The target is a thioesterase from Hyphomicrobiales.

Target sequence: MAVEARRLEPVDGVFGIAAASRVLIETLPSWMQELGLLVEAVEAGRPASAPPDWQPGAIVRLPFSVRLARGGIVCSQALMAAADTAMALACAAVWNGQRPTSAVDQTIHFLRPANVDILADARIVRIGRNTVFGRVSLSSAVDGREIGMVSTAYAIL

Starting minibinder sequence: MSSDEKLILQILRQIKEGGDKYPEIIIKQIKSFLKEGIKISKKILKKMIKEAENQPEVLEVLEKLLK

Folding the sequences together gives this model.
Amino acid sequence: MAVEARRLEPVDGVFGIAAASRVLIETLPSWMQELGLLVEAVEAGRPASAPPDWQPGAIVRLPFSVRLARGGIVCSQALMAAADTAMALACAAVWNGQRPTSAVDQTIHFLRPANVDILADARIVRIGRNTVFGRVSLSSAVDGREIGMVSTAYAIL
Amino acid sequence: MSSDEKLILQILRQIKEGGDKYPEIIIKQIKSFLKEGIKISKKILKKMIKEAENQPEVLEVLEKLLK
């Protein structure tokens, strides 16, 4: 028997910012909640103004904090946590709820240091029968400069 | 404490810590939560207004809710 996904009920069939924010509060352990992650956008369906290469996803903001910095620069652990969280929300948006997953591979390339808020823009690249492939762009909230790029693969349990 | 109460208290914390940095995001969250039927108690709303005294964009939204 397949393990049934734990679901959070969306309001009237729209998985939006409030639903995603509830996922964070209800599923992240307290130390993760101290990162202060903010759901900035949820894009379960294609917006009217979307570019041709648009993919469903979620955007999470990681506020800059000296608690999360080493030498004044946001630490890599916080960046990876933001990226993973954004991907979980992207999946929840597509599935209109959460499903159990296990990370298979997460590869991050750190392109530039940052001492500003970071946007983690997570996109679903492909959902196969048992696997989700995703991409997260980490960028400066101030000027859009790319801070890191993440490739992800999750097994659907 | 309910998930709705936790969400509203999170907004209060964001006003305290970052309302001058990203008022548009805070406003977007407030409007989204209200659209989804989340209620803000008058007690908490007054705390939000006090914390937003130097954040005119956020304050404007909050003061409309008080009335």
């Amino acid at each position: 028997m397949a393990v049934e996904a734990r679901r959070l009920e969306p309001v009237d069939g729209v998985f939006g910012i409030a639903a995603a924010s509830r996922v964070l509060i209800e599923t992240l352990p307290s130390w993760m909640q101290e990162l202060g992650l903010l759901v900035e956008a949820v894009e379960a369906g294609r917006p009217a103004s979307a570019p041709p290469d648009w993919q469903p996803g979620a955007i999470v903001r990681l506020p800059f904090s000296v608690r999360l910095a080493r030498g004044g620069i946001v630490c890599s652990q916080a960046l990876m946590a933001a990226a993973d969280t954004a991907m979980a929300l992207a999946c929840a948006a597509v599935w209109n709820g959460q499903r159990p997953t296990s990370a298979v591979d997460q590869t991050i390339h750190f392109l530039r240091p940052a001492n500003v808020d970071i946007l983690a823009d997570a996109r679903i690249v492909r959902i196969g029968r048992n696997t989700v492939f995703g991409r997260v762009s980490l960028s400066s909230a101030v000027d859009g400069r790319e801070i890191g790029m993440v490739s992800t693969a999750y097994a659907i349990l | 404490m309910s998930s709705d109460e936790k969400l509203i208290l999170q907004i209060l914390r964001q006003i305290k810590e970052g309302g001058d940095k990203y008022p548009e995001i805070i406003i977007k969250q407030i409007k989204s939560f209200l659209k989804e039927g989340i209620k803000i108690s008058k007690k908490i709303l007054k705390k939000m207004i006090k914390e937003a005294e130097n954040q005119p964009e956020v304050l404007e939204v909050l003061e409309k809710l008080l009335k």

All structures and binding outcomes described here were computed, not measured.

## Variant 1: Glu36 to Asp

Glu36, in the binder's second helix, had no assignable contacts because the starting design could not be placed reliably on the target. The predicted interface with Asp was about as good as before. The position of the binder remained uncertain, and the starting sequence stayed as the working design.

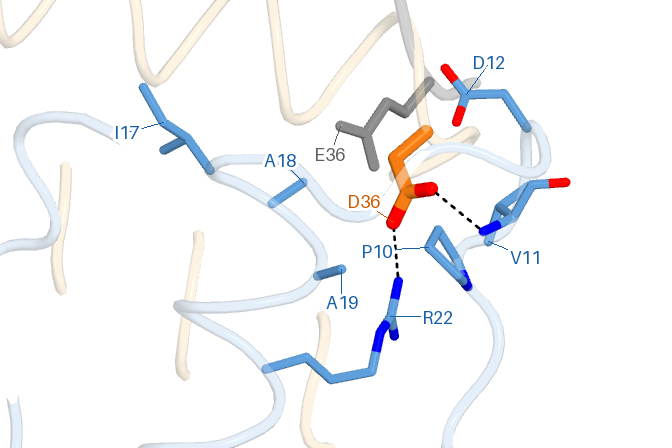
Binder Glu36 to Asp near target Ile17, Ala18 and Arg22, with the old side chain gray, the new one orange and target residues blue. Only one of the repeated predictions is pictured each time, with dashes for its possible hydrogen bonds; only those that persist from model to model count as bonds in the text.

## Variant 2: Tyr22 to Ala

The binder's Tyr22, in a loop, likewise had no dependable contacts. With Ala there, the binder was predicted to bind more tightly, and this became the working design. The complex now had a credible arrangement, but Ala22 made no consistent contact with the target, so its contacts did not explain the gain.

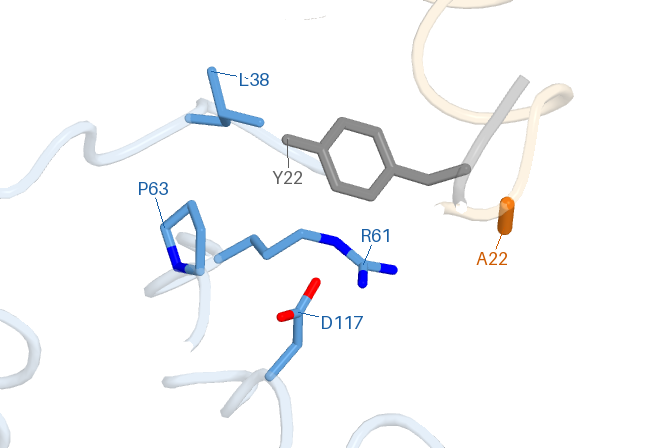
Binder Tyr22 to Ala, with target Leu38, Arg61, Pro63 and Asp117.

## Variant 3: Ser3 to Thr

Ser3, in the binder's first helix, lay against target Glu26 and hydrogen-bonded to it. Computationally, the Thr variant bound comparably to the working design, which was retained. Thr kept the hydrogen bond and also touched target Arg22 and Ile25. The shared hydroxyl probably mattered more than the added methyl group.

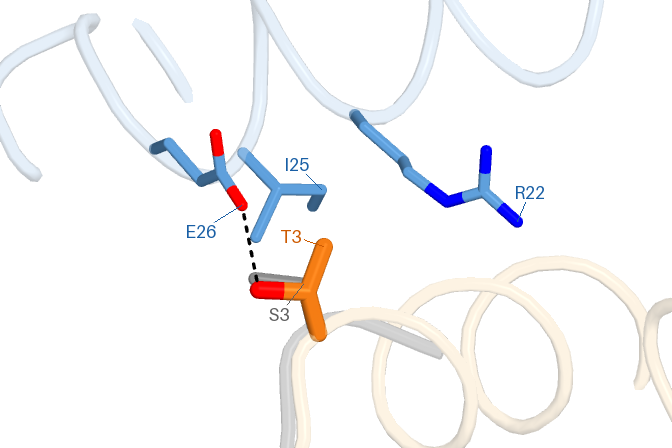
Binder Ser3 to Thr, with target Arg22, Ile25 and Glu26.

## Variant 4: Phe33 to Val

Phe33, in the binder's second helix, rested on Ile17, Ala18 and Ser21 of a target helix. Predicted binding dropped with Val, and Phe was kept. The variant had no reliable placement. Val is shorter and less suited to helices, and it probably could not cover the same surface.

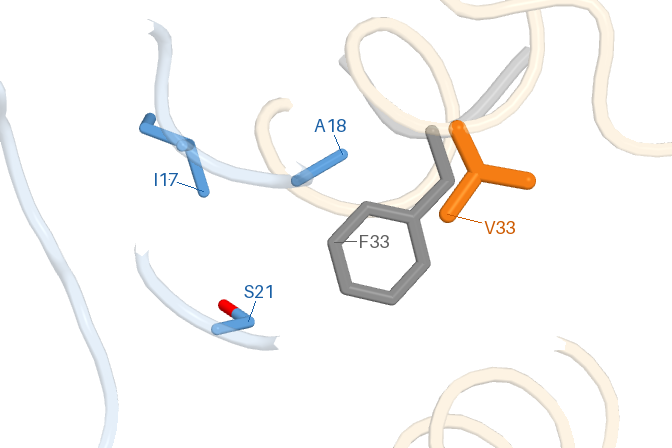
Binder Phe33 to Val, with target Ile17, Ala18 and Ser21.

## Variant 5: Gln29 to Glu

Gln29, in the binder's second helix, only grazed Leu38 and Val39 on a target strand. The modelled interface with Glu was far worse, so the mutation was discarded. No convincing complex emerged. Gln and Glu are nearly the same size, which suggests that a negative charge was costly beside these nonpolar residues.

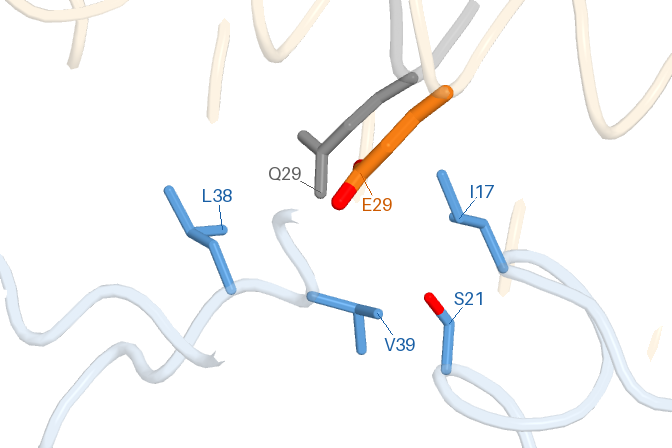
Binder Gln29 to Glu, with target Ile17, Ser21, Leu38 and Val39.

## Variant 6: Asp4 to Leu

Asp4, in the binder's first helix, formed a salt bridge with target Arg22. With Leu, the binder was expected to bind much more loosely, and Asp stayed. The binder lost its defined position, plausibly because a hydrocarbon side chain cannot pair with arginine's positive charge.

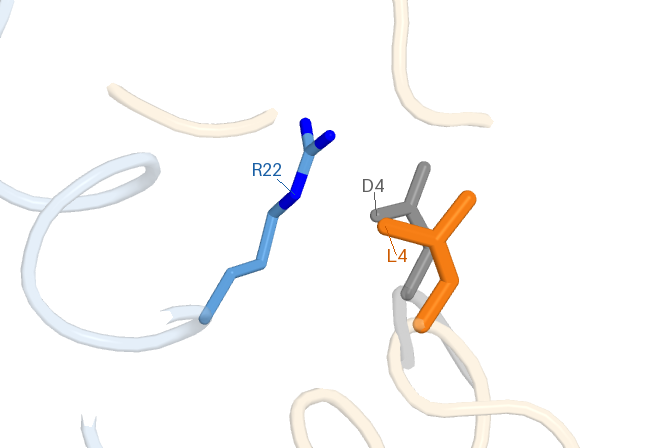
Binder Asp4 to Leu, with target Arg22.

## Variant 7: Asp4 to Gln

The same binder Asp4, paired with target Arg22, was changed to a neutral amide. Computationally, this variant bound far less favorably than the working design and was set aside. Its placement was again uncertain. Gln can form hydrogen bonds, but polarity alone apparently could not replace the short, charged side chain.

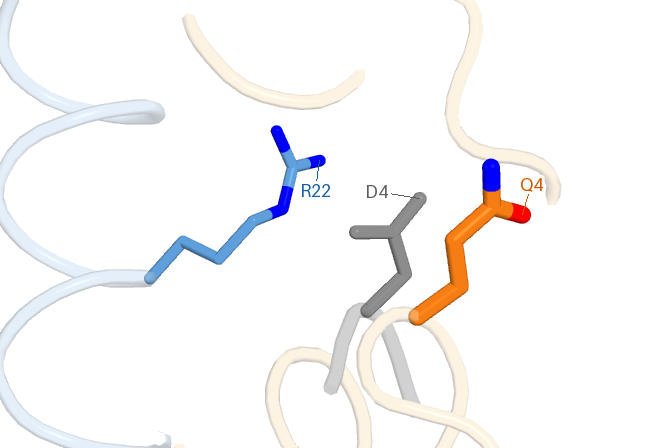
Binder Asp4 to Gln, with target Arg22.

## Variant 8: Asp4 to His

His was next to replace the binder's Asp4 opposite target Arg22. Predicted binding fell steeply, leaving the working design unchanged. This complex was also poorly defined. Like Leu and Gln, His lacks a negative charge, so all three results pointed to the salt bridge as an anchor.

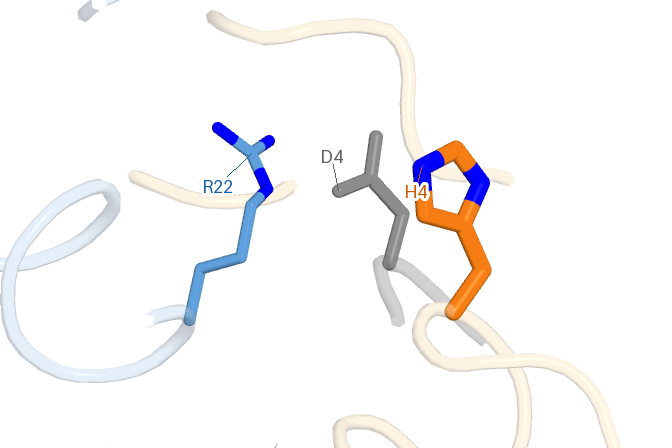
Binder Asp4 to His, with target Arg22.

## Variant 9: Ala22 to Tyr and Gln29 to His

In the binder, Ala22 had no lasting target contact, while Gln29 brushed target Leu38 and Val39. The predicted interface with both mutations was better, and this became the working design.

Tyr22 lay against target Leu38 and Arg61. His29 packed against target Ile17, Leu38 and Val39 and hydrogen-bonded to the Val39 backbone. Elsewhere, binder Ile25 traded target Arg61 for Glu40, and binder Ser32 gained a hydrogen bond to the target's Ala18 backbone. Binder Glu36 lost its contacts with target Gly16 and the Ile17 backbone.

Restoring Tyr22 left His29 as the only difference from the start, so His29 accounted for the gain over that sequence. Its flat, polar ring probably suited a site offering both nonpolar surface and exposed backbone. Whether Tyr22 helped alongside it was not tested separately.

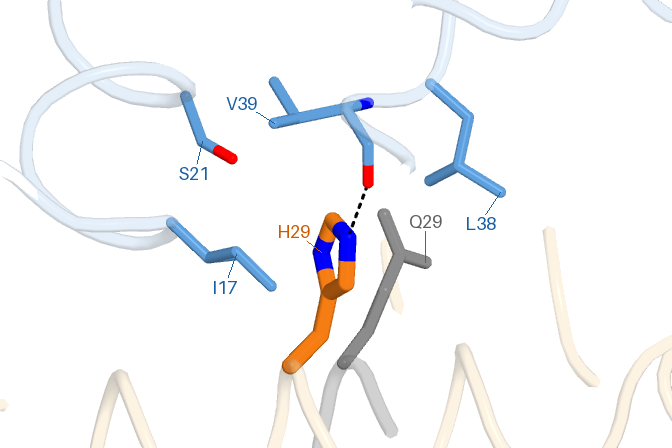
Binder Gln29 to His, with target Ile17, Ser21, Leu38 and Val39.

## Variant 10: Ile25 to Val and His29 to Gln

Ile25, in the binder's second helix, touched target Leu38 and Glu40, while His29 contacted target Ile17, Leu38 and Val39. With both mutations, the binder was predicted to bind much more loosely, and neither was kept. Val25 reached only Glu40, and Gln29 retained the backbone hydrogen bond to Val39 but lost the packing. Reduced nonpolar contact was the likely cause, though the two effects could not be separated.

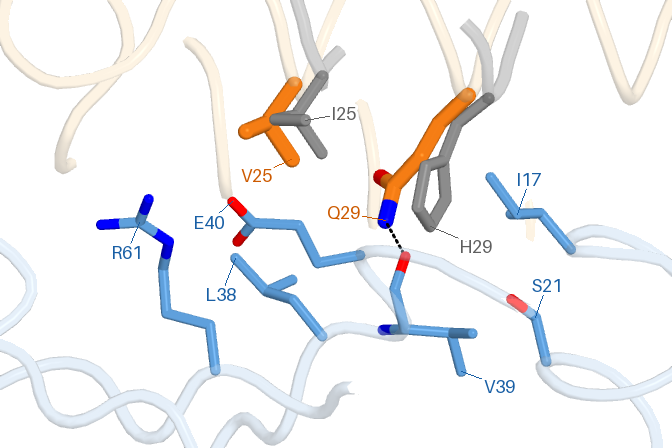
Binder Ile25 to Val and His29 to Gln, with target Ile17, Leu38, Val39 and Glu40.

## Variant 11: Lys21 to Ala

Lys21, in the binder's loop, formed a salt bridge with target Asp117. Computationally, the Ala variant bound far less favorably, so Lys remained. Ala21 had no stable target contact. Binder Ile25 picked up target Arg61, while binder Ser32 lost its hydrogen bond to target Ala18. The charge pair may therefore have helped seat the adjoining helix as well.

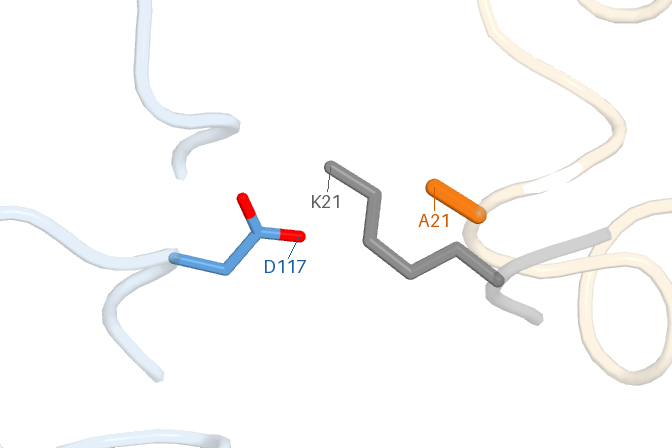
Binder Lys21 to Ala, with target Asp117.

## Variant 12: Asp4 to Glu and Ser32 to Asp

Binder Asp4 paired with target Arg22, while Ser32, in the second helix, touched target Ile17 and hydrogen-bonded to the Ala18 backbone. Predicted binding dropped, and the pair was rejected. Glu4 only skimmed Arg22. Asp32 still touched Ile17 and hydrogen-bonded to the backbones of both Ile17 and Ala18. Losing the salt bridge may have outweighed the extra hydrogen bond, but neither mutation was tested alone.

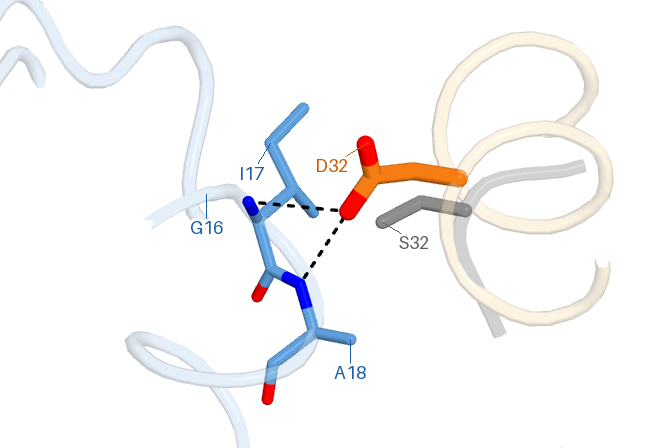
Binder Ser32 to Asp, with target Gly16, Ile17 and Ala18.

## Variant 13: Lys6 to Arg and Glu36 to Ser

Lys6, in the binder's first helix, leaned on target Ile25, and binder Glu36 on target Ala18. The modelled interface was about equal to that of the working design, which stayed in place. Arg6 kept the packing and added a hydrogen bond to the target's Ile25 backbone, while Ser36 scarcely reached Ala18. Either both positions were tolerant or a gain offset a loss.

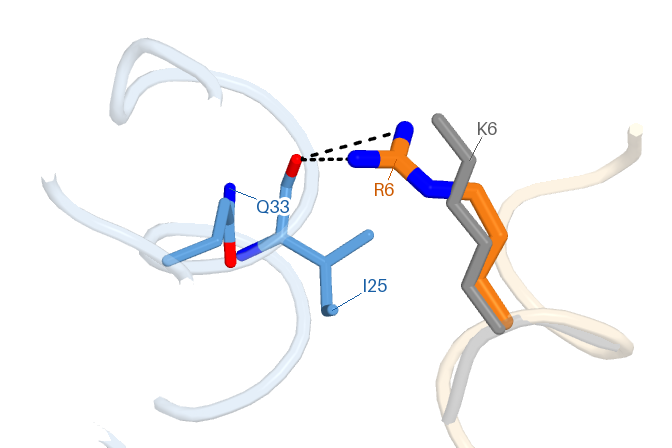
Binder Lys6 to Arg, with target Ile25 and Gln33.

## Variant 14: Ser32 to Trp

Binder Ser32 sat against target Ile17, hydrogen-bonded to the Ala18 backbone. With Trp, the binder was expected to bind much more loosely, and Ser was retained. No trustworthy arrangement was found. So close to the target backbone, there was probably no room for the bulky indole ring.

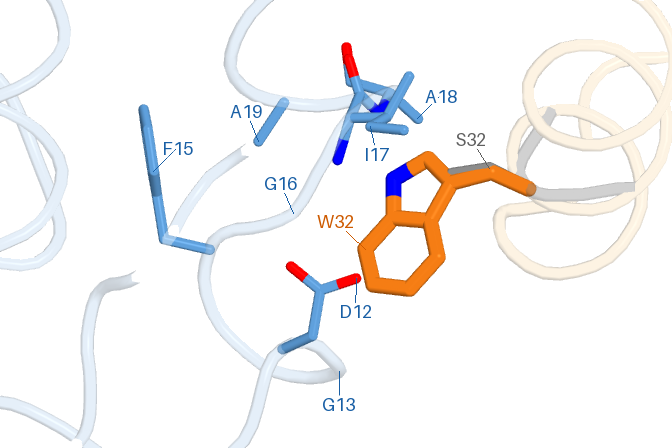
Binder Ser32 to Trp, laid onto the earlier design's pose, with target Phe15, Gly16, Ile17 and Ala18.

## Variant 15: Ile25 to Leu

Binder Ile25 packed against Leu38 and Glu40 on the target strand. Computationally, the Leu variant bound far more favorably and became the working design. Leu25 touched the same two residues, but binder Gln14 gained a hydrogen bond to the target's Gly36 backbone, and binder Lys21 now also packed against target Asp117. Leu branches farther from the backbone than Ile and favors helices, so it may have let the binder settle more snugly.

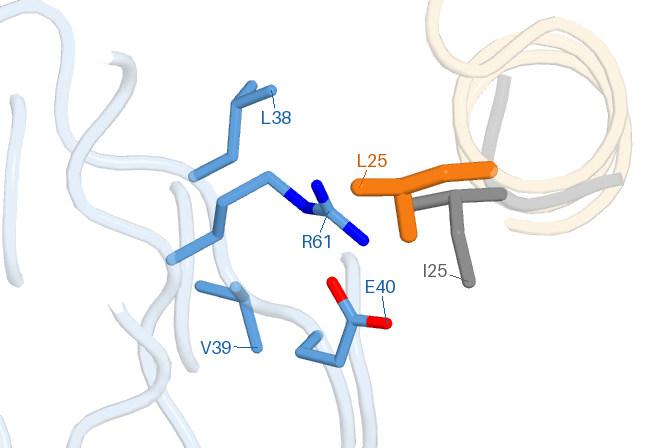
Binder Ile25 to Leu, with target Leu38, Val39, Glu40 and Arg61.

## Variant 16: Ser3 to Glu

Binder Ser3 now hydrogen-bonded to both Arg22 and Glu26 of the target. Predicted binding dropped with Glu, so Ser stayed. Glu3 lay against target Glu26, bringing two negative charges together, and binder Lys21 lost its packing against target Asp117. Repulsion in place of hydrogen bonding was the likely reason.

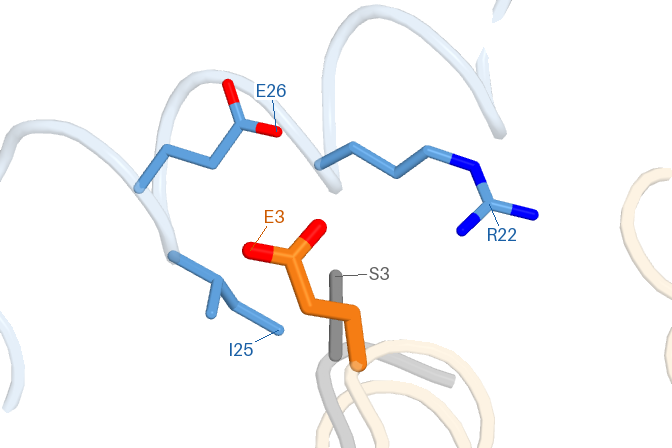
Binder Ser3 to Glu, with target Arg22, Ile25 and Glu26.

## The best design and what the target favored

Variant 15 was the best overall, with a confidently modelled interface and far better predicted binding than the start. It differed from the starting sequence only by Ile25 to Leu and Gln29 to His.

Final sequence: MSSDEKLILQILRQIKEGGDKYPELIIKHIKSFLKEGIKISKKILKKMIKEAENQPEVLEVLEKLLK

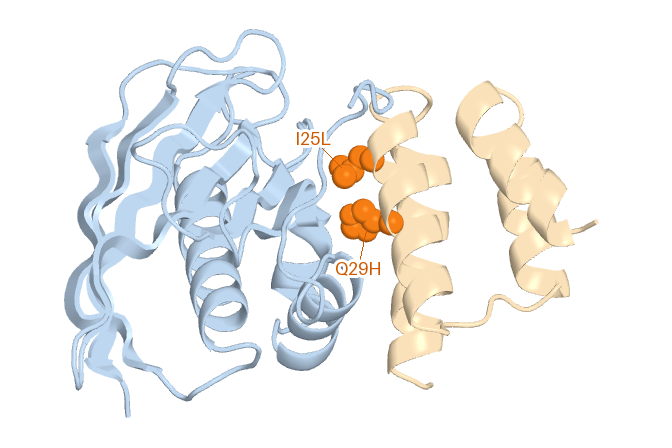
The final complex, with the target pale blue, the binder pale orange and the side chains that differ from the start as orange spheres.

The predictions favored two salt bridges, from binder Asp4 to target Arg22 and from binder Lys21 to target Asp117. Between them, they favored close packing by the binder's second helix: Leu25 against target Leu38 and Glu40, His29 against target Ile17 and Val39 with a backbone hydrogen bond, and a large Phe33 over target Ala18 and Ser21. Small hydrogen-bonding side chains suited binder position 3, where Ser and Thr were comparable, and position 32, beside the target's Ala18 backbone. Binder Leu7, Gln14 and Lys28 also made contacts but were never varied.

The changes to avoid in the binder, according to the predictions, were removing the charge at 4 or 21, placing an acid at 3 or 29, shrinking Phe33 to Val, and putting a side chain as bulky as Trp at 32.